Shaping a small binder for a ribonuclease P protein

The target is the ribonuclease P protein component from Flavobacteriaceae: MKYSLKNEEKLKSKILIGELFEKGKSLSKFPLRLVYLKSEHSSNYPIKVAFSAPKRRFKKAVDRNRIKRLMREAYRKNKHILYSNIEEKHIIMFTYLDENELKYVEIEEKLILLLKRLSDKIKSCQHEES

The starting design is a 68-residue minibinder: NEEERKAAEFPHMMKLMIKLIRAANAGDKKTFKKYAEIISLILDYFEDEPDPDVKFLQGLLNYVLANQ

Computed backbone of the complex, before any changes:
């Protein structure tokens, strides 16, 4: 498959995730939330990404793992939307904030919309500083 | 280095805990709420991983919250 997600693209650091929660900005498209923060992380990839399905929304681990897998698959297929326009490294997290699990196609549509909005936000900031 | 990054995580979490405890001792409710939320979000995110440090930090957070 052309659309791989390498280990170095995955956000795993408690330090970076803590900074993301403390300092990150958010975009929402129900039931998805995208939090993002400019970060000089150590990876050669422009983005480190994490996926969250909170326990208070999904009581069973199998359900949490499935929803995370669906978001990860949608991101893997569509991350090119961000990669083509990003000049500075970022860390990001997608969170699923509803108990009702949407079909993959609906999750992918909402995730694509968030990626496009984030891409526009990043381009605006990069132009403003230059 | 992955080993150095992982080794730095527990001291970082303890720094956040110290900020929480200092806010509690100072009666600074706004700062206390801020760091309680941040620490809770981090620990919730890692809840499904078998990490004894996460379990210890969760216990410590619960103790601090119960004594407010």
């Amino acid at each position: 498959m052309k659309y791989s997600l390498k280990n170095e693209e995955k956000l795993k650091s408690k330090i970076l995730i803590g900074e993301l929660f403390e300092k990150g900005k958010s975009l929402s498209k129900f039931p998805l939330r995208l939090v993002y923060l400019k970060s000089e992380h150590s990876s050669n990839y422009p983005i480190k990404v994490a996926f969250s399905a909170p326990k208070r929304r999904f009581k069973k681990a199998v359900d949490r793992n499935r929803i995370k897998r669906l978001m990860r698959e949608a991101y893997r297929k569509n991350k090119h939307i961000l990669y083509s326009n990003i000049e500075e490294k970022h860390i990001i997290m997608f969170t699923y904030l509803d108990e009702n699990e949407l079909k993959y196609v609906e999750i992918e549509e909402k995730l694509i919309l968030l990626l496009k909005r984030l891409s526009d936000k990043i381009k605006s900031c990069q132009h403003e500083e230059s | 280095n992955e080993e150095e990054r992982k080794a730095a995580e527990f001291p970082h979490m303890m720094k956040l805990m110290i900020k929480l405890i200092r806010a509690a001792n100072a009666g600074d409710k706004k700062t206390f709420k801020k760091y309680a939320e941040i620490i809770s979000l981090i620990l919730d995110y890692f809840e499904d991983e078998p990490d004894p440090d996460v379990k210890f930090l969760q216990g410590l957070l619960n103790y601090v919250l119960a004594n407010q």

The target site includes a helix carrying Lys14, Ile15, Ile17, Gly18, Phe21 and Glu22, a strand surface made of Ala50, Ser52 and Met93, and a positively charged patch of Lys55, Arg64 and Lys68. The binder meets it with its first two helices and the loop after the second.

All structures and binding outcomes here come from computation, and none has been measured. Each variant is built on the best design so far, called the reference, and compared with it.

1. In the binder's first helix, Glu9 makes a salt bridge and a backbone hydrogen bond with target Lys14 and rests against Ile15. Binder Tyr35 grazes target Glu22. How does E9A/Y35K compare with the reference in affinity? Result: It is predicted to fall short, and no reliable pose emerges. Alanine cannot make glutamate's polar bonds, a plausible cause, though Lys35 may contribute.

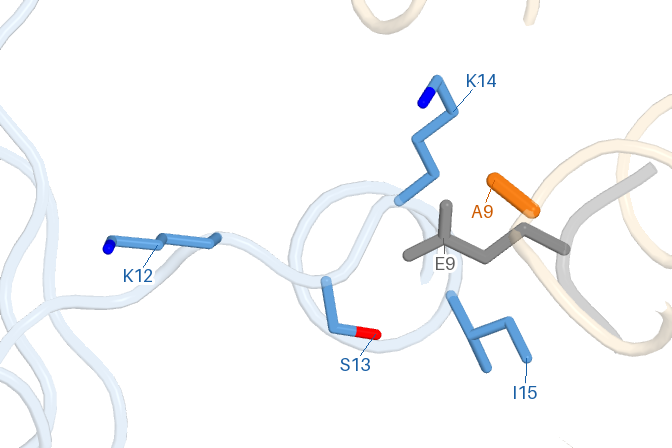
E9A, laid onto the earlier pose, near target Lys14 and Ile15, with the old side chain gray, the new one orange and target residues blue. Here and below, any dashes link polar atoms that lie close in one sampled model; the discussion ignores those that don't recur across predictions.

2. Binder Tyr45, in the second helix, lies against target Ile17, Ala50, Ser52 and Met93. Leu65, in the third, has no lasting target contact. Does Y45F/L65M improve binding? Result: Yes, in the model, and it becomes the reference. Phe45 keeps the same partners, and Met65 stays out of the interface. This largely nonpolar patch may suit a ring without a hydroxyl, but the contacts do not say which replacement helps.

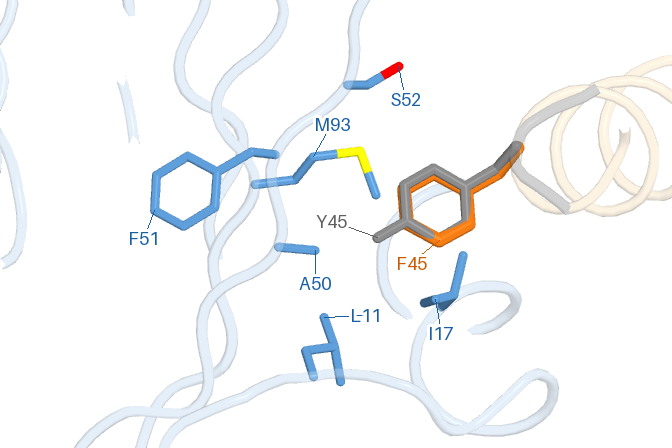
Y45F with target Ile17, Ala50, Ser52 and Met93.

3. Binder Glu9 holds target Lys14 and touches Ser13 and Ile15, while binder Leu41 sits against target Phe21. How does E9D/L41A change affinity? Result: It is predicted to lower it sharply. Asp9 keeps the bonds to Lys14 but loses Ser13 and Ile15, and Ala41 still meets Phe21. Both side chains are shorter, so thinner packing may be the cost.

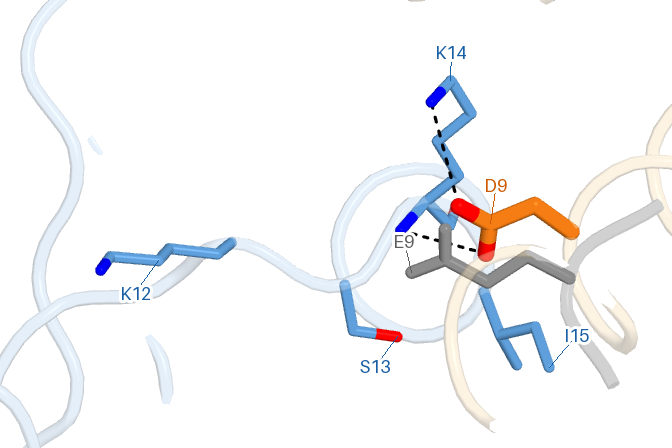
E9D beside target Ser13, Lys14 and Ile15.

4. Binder Glu9 pairs with target Lys14, and Ile38, in the second helix, leans on target Glu22. What does E9K/I38L do to binding? Result: It impairs predicted binding. Lys9 only brushes Ile15, Leu38 turns to Phe21, and the pose shifts, breaking the salt bridge between binder Asp48 and target Arg64. Repulsion between Lys9 and target Lys14 could drive the move.

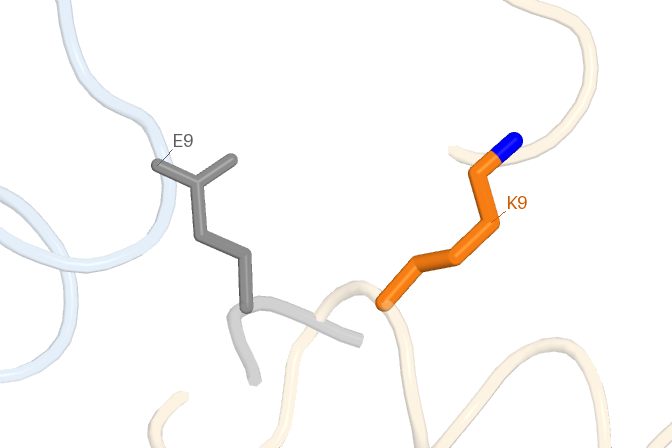
E9K, with the old binder laid onto the new pose and no target residue near enough to draw.

5. In the binder's second helix, Ile42 covers target Lys14, Gly18 and Phe21, and Phe46 covers Lys12, Lys14 and Ile17. How does I42N/F46W measure up to the reference? Result: Its predicted affinity falls far short, with no dependable pose. Asparagine puts a polar group into nonpolar packing and tryptophan adds bulk, either of which might spoil the fit.

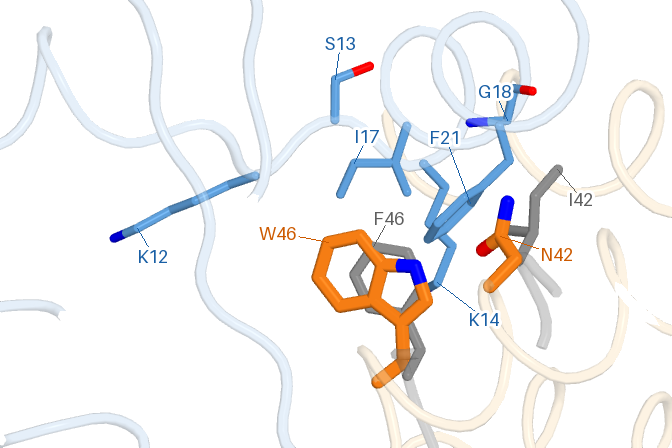
F46W and I42N with target Lys14, Ile17, Gly18 and Phe21.

6. Binder Arg5 grazes target Ser42, and binder Phe45 covers the patch around target Met93. Does R5K/F45T improve binding? Result: No, the prediction is roughly neutral, so the reference stays. Lys5 remains peripheral, and Thr45 only skims the ring's former partners. New salt bridges, from binder Lys19 to target Glu22 and binder Glu37 to target Arg33, may offset lost contacts.

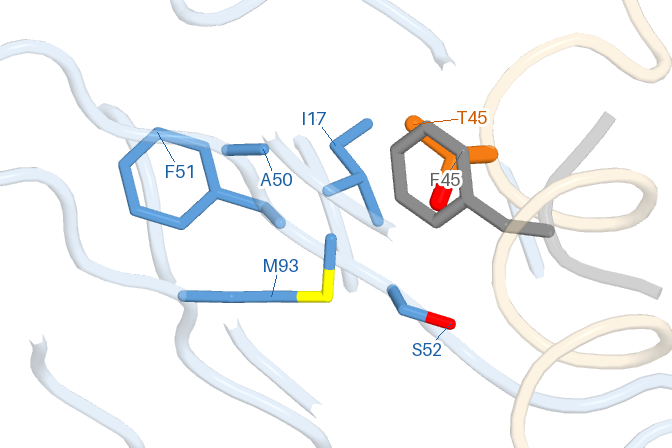
F45T with target Ile17, Ala50, Ser52 and Met93.

7. Binder Lys34, in the second helix, forms a salt bridge with target Glu22, and the loop residue Glu47 forms one with target Lys55. How does K34R/E47A change affinity? Result: It raises computed affinity, and both replacements are kept. Arg34 hydrogen-bonds to the backbone of Glu22, and Ala47 rests against Lys55. Exposed salt bridges often earn little because water competes for the charges, which may make these easy to trade.

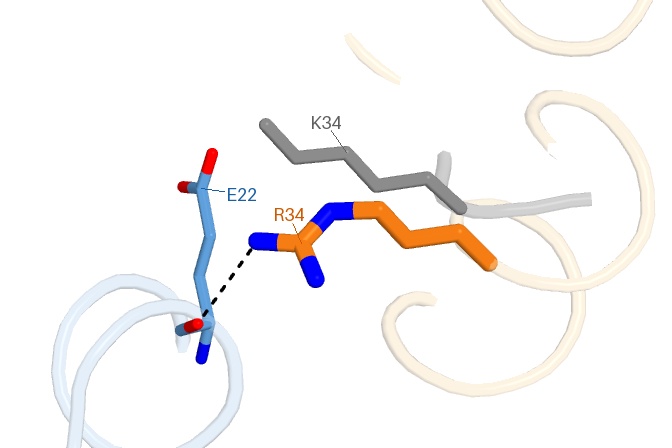
K34R beside target Glu22.

8. Binder Glu9 grips target Lys14 and touches Ile15, while Asp48, in the loop, pairs with target Arg64. What about E9D/D48E and binding? Result: It greatly impairs modelled binding. Asp9 touches Lys14 without the polar bonds, Glu48 switches to Lys68, and binder Ala47 leaves target Lys55. Both charges are preserved, which suggests that reach matters at one or both positions.

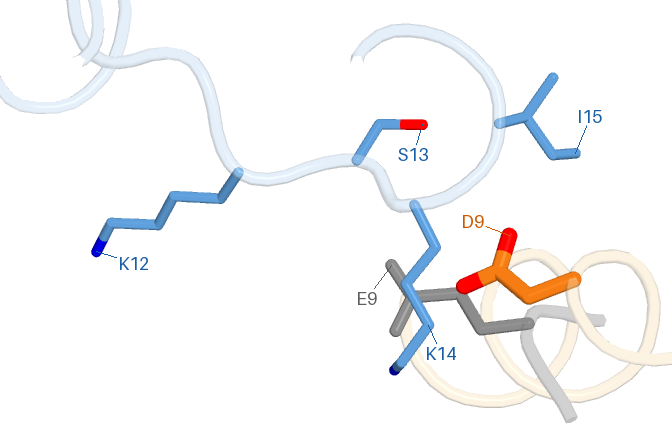
E9D near target Lys14 and Ile15.

9. Binder Pro11, in the first helix, makes no persistent target contact, and Leu41 lies against target Phe21. How does P11A/L41Q compare with the reference? Result: It is predicted to bind better and takes over as the reference. Ala11 stays off the target, and Gln41 still meets Phe21, so the contacts offer no explanation. Alanine may steady the helix better than proline, and glutamine may suit a partly exposed position.

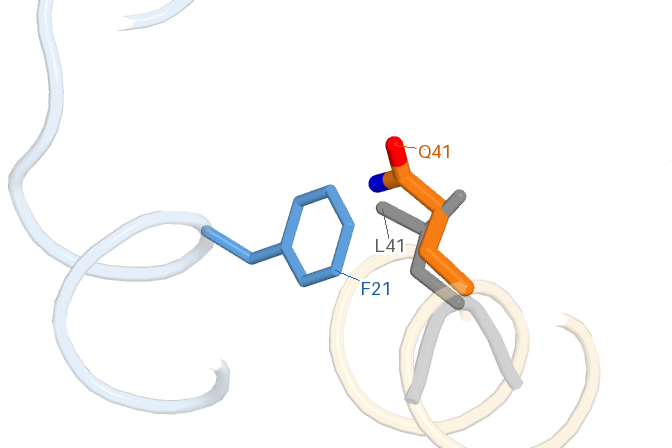
L41Q beside target Phe21.

10. Binder Glu9 and Phe46 both touch target Lys14, with Glu9 also reaching Ile15 and Phe46 reaching Ile17. Does E9Y/F46I improve binding? Result: No, predicted binding is much worse, and the model finds no convincing pose. Tyrosine lacks the charge for a salt bridge and isoleucine lacks a flat ring, so the hold on Lys14 may weaken from both sides.

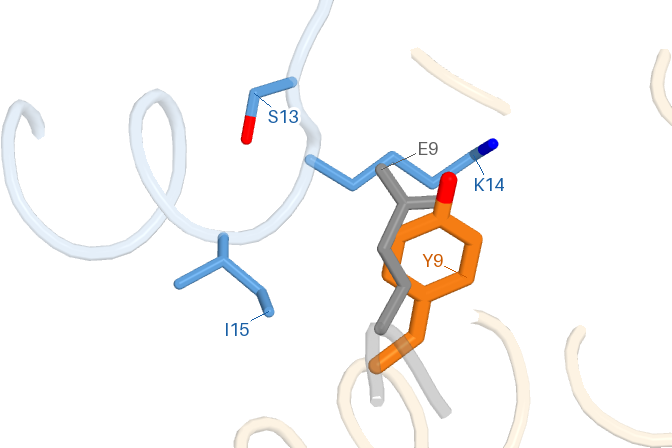
E9Y with target Ser13, Lys14 and Ile15.

11. Binder Glu9 and Asp48 form salt bridges with target Lys14 and Arg64, respectively. How does E9K/D48E change affinity? Result: A steep drop is predicted, with no trustworthy pose. Reversing the charge beside Lys14 is a likely cause, though the longer acid at 48 may add to it.

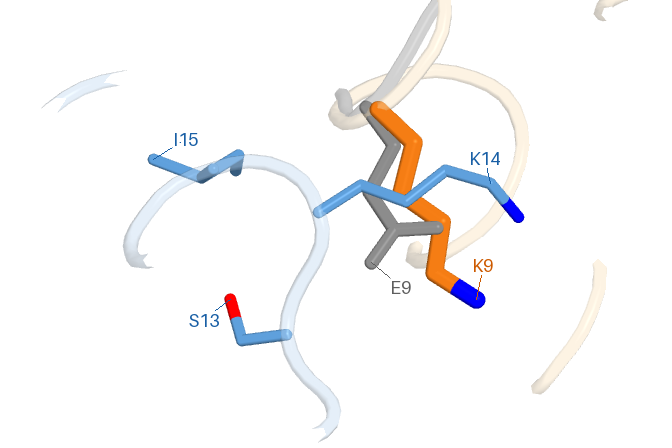
E9K near target Ser13, Lys14 and Ile15.

12. Binder Ile42 sits against Gly18 and Phe21 of the target helix. Briefly, what does I42V do to binding? Result: It improves predicted binding and is carried forward. Val42 touches Ile17 and Phe21, and binder Phe46 regains target Lys12. This lone replacement earns the credit, perhaps because removing one carbon lets the helices settle together while keeping the contact nonpolar.

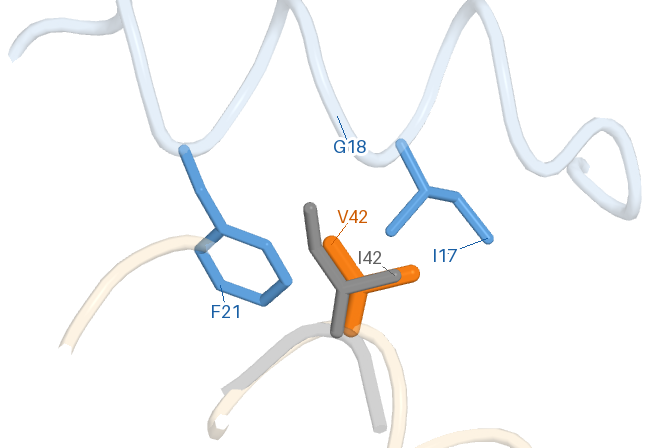
I42V with target Ile17, Gly18 and Phe21.

13. Binder His12, in the first helix, rests on target Ile15, and Val42 meets target Ile17 and Phe21. How does H12I/V42L fare against the reference? Result: Its computed affinity is lower. Ile12 keeps Ile15 and Leu42 adds Gly18, but binder Glu9 loses its backbone hydrogen bond to target Lys14, and binder Phe46 loses target Lys12. The larger leucine may prop the helices apart, though Ile12 could share the blame.

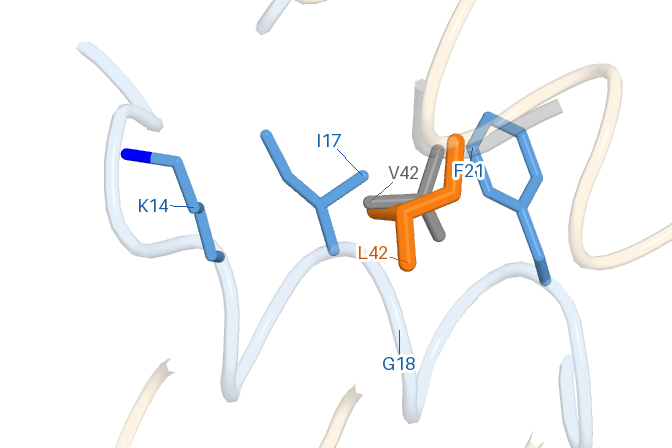
V42L with target Lys14, Ile17, Gly18 and Phe21.

14. Binder Asp44, late in the second helix, grazes target Pro54 and Lys55, while Phe45 covers target Ile17, Ala50, Ser52 and Met93. Does D44S/F45H improve binding? Result: No, it is predicted to bind about as well, and is not kept. Ser44 stays marginal, while His45 touches Met93 and hydrogen-bonds to Ser52. That bond may make up for reduced nonpolar contact.

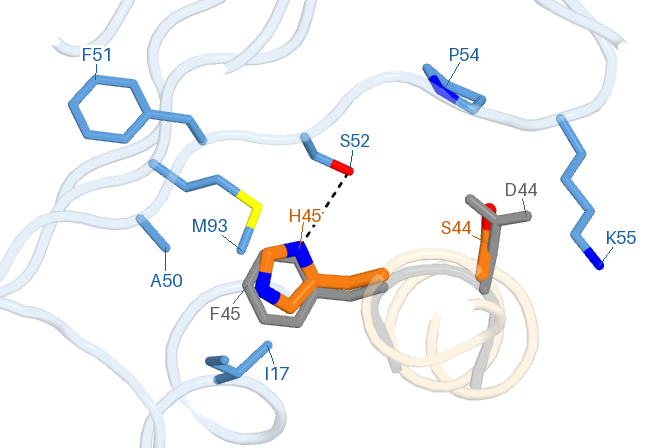
F45H and D44S with target Ser52, Pro54, Lys55 and Met93.

15. Binder Arg34 hydrogen-bonds to the backbone of target Glu22, and binder Asp48 pairs with target Arg64. How does R34K/D48R change affinity? Result: Expected affinity falls heavily. Lys34 hardly reaches Glu22, and Arg48 places a positive charge near target Arg64 and Lys68. Swapping attraction for repulsion is probably the larger problem.

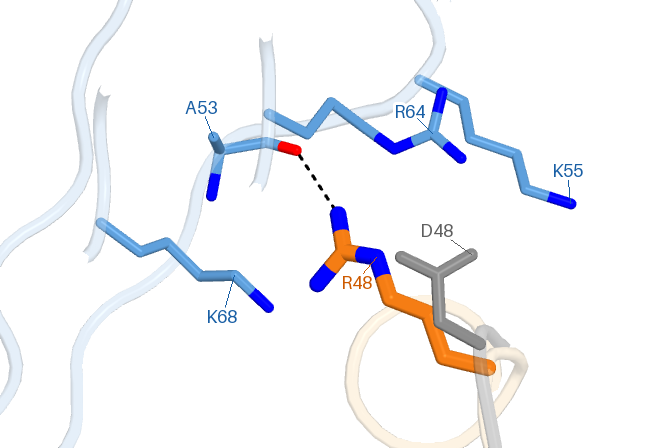
D48R near target Lys55, Arg64 and Lys68.

16. Binder Arg34 and Asp48 still engage target Glu22 and Arg64, respectively. What is the effect of R34Y/D48E on binding? Result: Predicted binding suffers badly. Tyr34 keeps the backbone hydrogen bond and Glu48 keeps the salt bridge, but binder Lys19 and Tyr35 lose target Glu22. That loss may matter, yet every variant with Glu48 has done poorly, so neither replacement can be singled out.

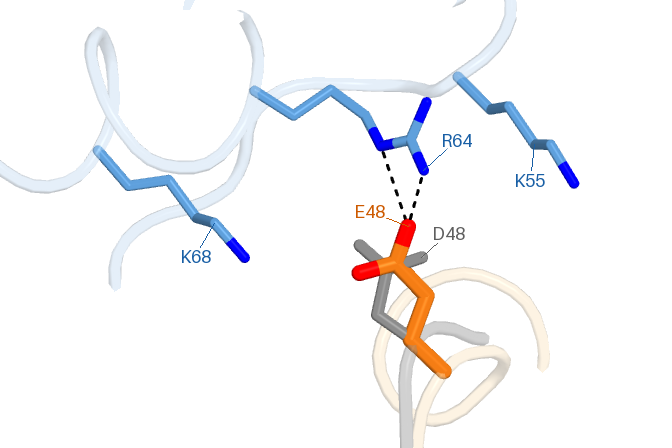
D48E with target Lys55, Arg64 and Lys68.

17. Binder Leu16, in the first helix, brushes target Glu22, and Gln41 lies against target Phe21. Where does L16P/Q41E stand relative to the reference? Result: It trails in predicted affinity. Glu41 keeps Phe21 and gains a salt bridge to target Arg33, but Pro16 has no stable target contact and binder Glu9 loses its polar bonds to target Lys14. Proline may distort the helix that positions Glu9.

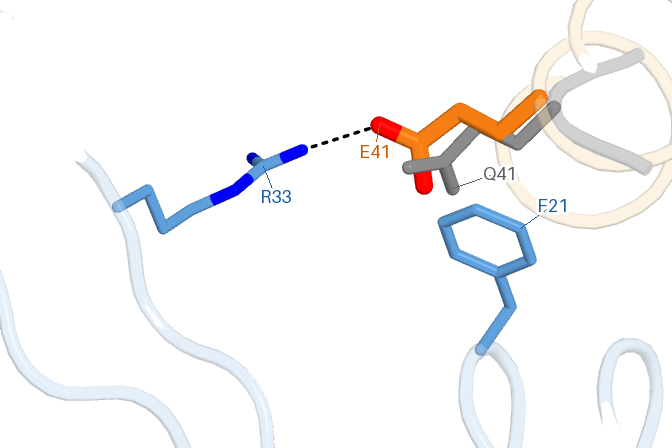
Q41E with target Phe21 and Arg33.

18. Binder Asp44 lightly touches target Pro54 and Lys55, and Phe45 spans target Ile17, Ala50, Ser52 and Met93. Does D44E/F45M improve binding? Result: No, it makes modelled binding worse. Glu44 meets Pro54 and hydrogen-bonds to the backbone of Lys55, while Met45 keeps only Ser52 and Met93. Threonine and histidine also gave up packing at 45 without a clear penalty, so the contacts leave this decline unexplained.

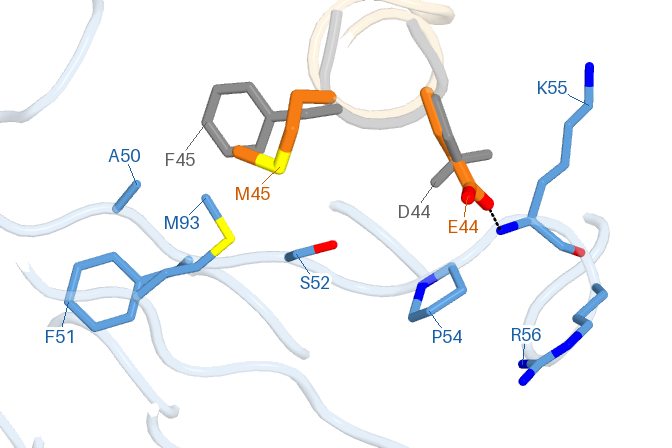
F45M and D44E with target Ser52, Pro54, Lys55 and Met93.

19. Binder Ile38 lies against target Phe21 and Glu22, and binder Phe46 covers target Lys12, Lys14 and Ile17. How does I38T/F46L change affinity? Result: It is predicted to lower it greatly. Thr38 keeps its partners, but Leu46 touches only Lys14, and binder Asp51 loses its salt bridge to that lysine. Losing the broad ring is a likely cause, although the more polar threonine may also cost something.

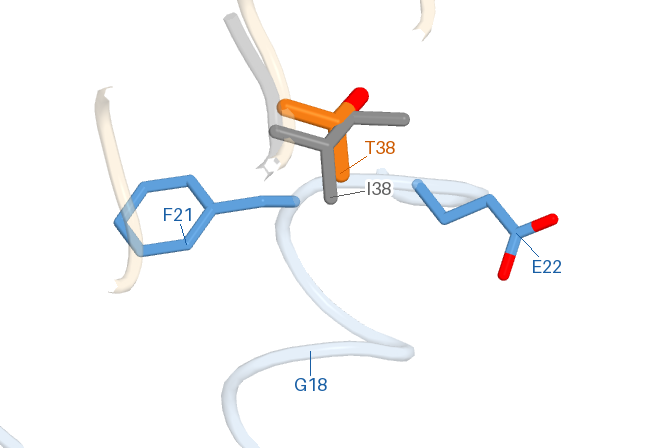
I38T with target Gly18, Phe21 and Glu22.

The best design overall is variant 12, which carries P11A/K34R/L41Q/I42V/Y45F/E47A/L65M. It is predicted to bind far better than the start, with a confidently modelled interface. Its sequence is: NEEERKAAEFAHMMKLMIKLIRAANAGDKKTFKRYAEIISQVLDFFADEPDPDVKFLQGLLNYVMANQ

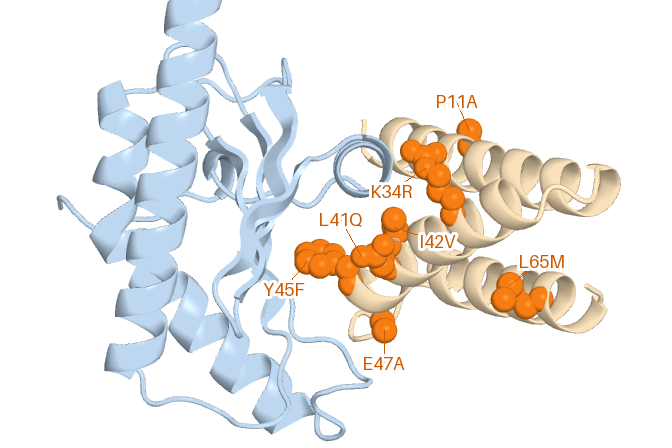
The final complex, with the target pale blue, the binder pale orange and side chains that differ from the start as orange spheres.

What does this target want from a binder? The predictions favor surrounding target Lys14 with glutamate at binder position 9, phenylalanine at 46 and aspartate at 51, and facing target Arg64 with aspartate at 48. Every variant altering 9, 46 or 48 does worse, even with conservative replacements, though each carries a second change.

Along the target helix, the predictions favor compact nonpolar packing, with valine at binder position 42 as the one gain traced to a single replacement, and isoleucine retained at 38. Binder Gln41 can rest on target Phe21, while binder Lys19, Arg34 and Tyr35 supply polar partners for target Glu22. Phenylalanine suits position 45, although variants with threonine or histidine there hold level, and position 47 needs no acid.

The predictions argue against positive charges facing target Lys14 or Arg64, changes in the length of the acids at binder positions 9 and 48, extra bulk at 42, and proline within the binder's first helix.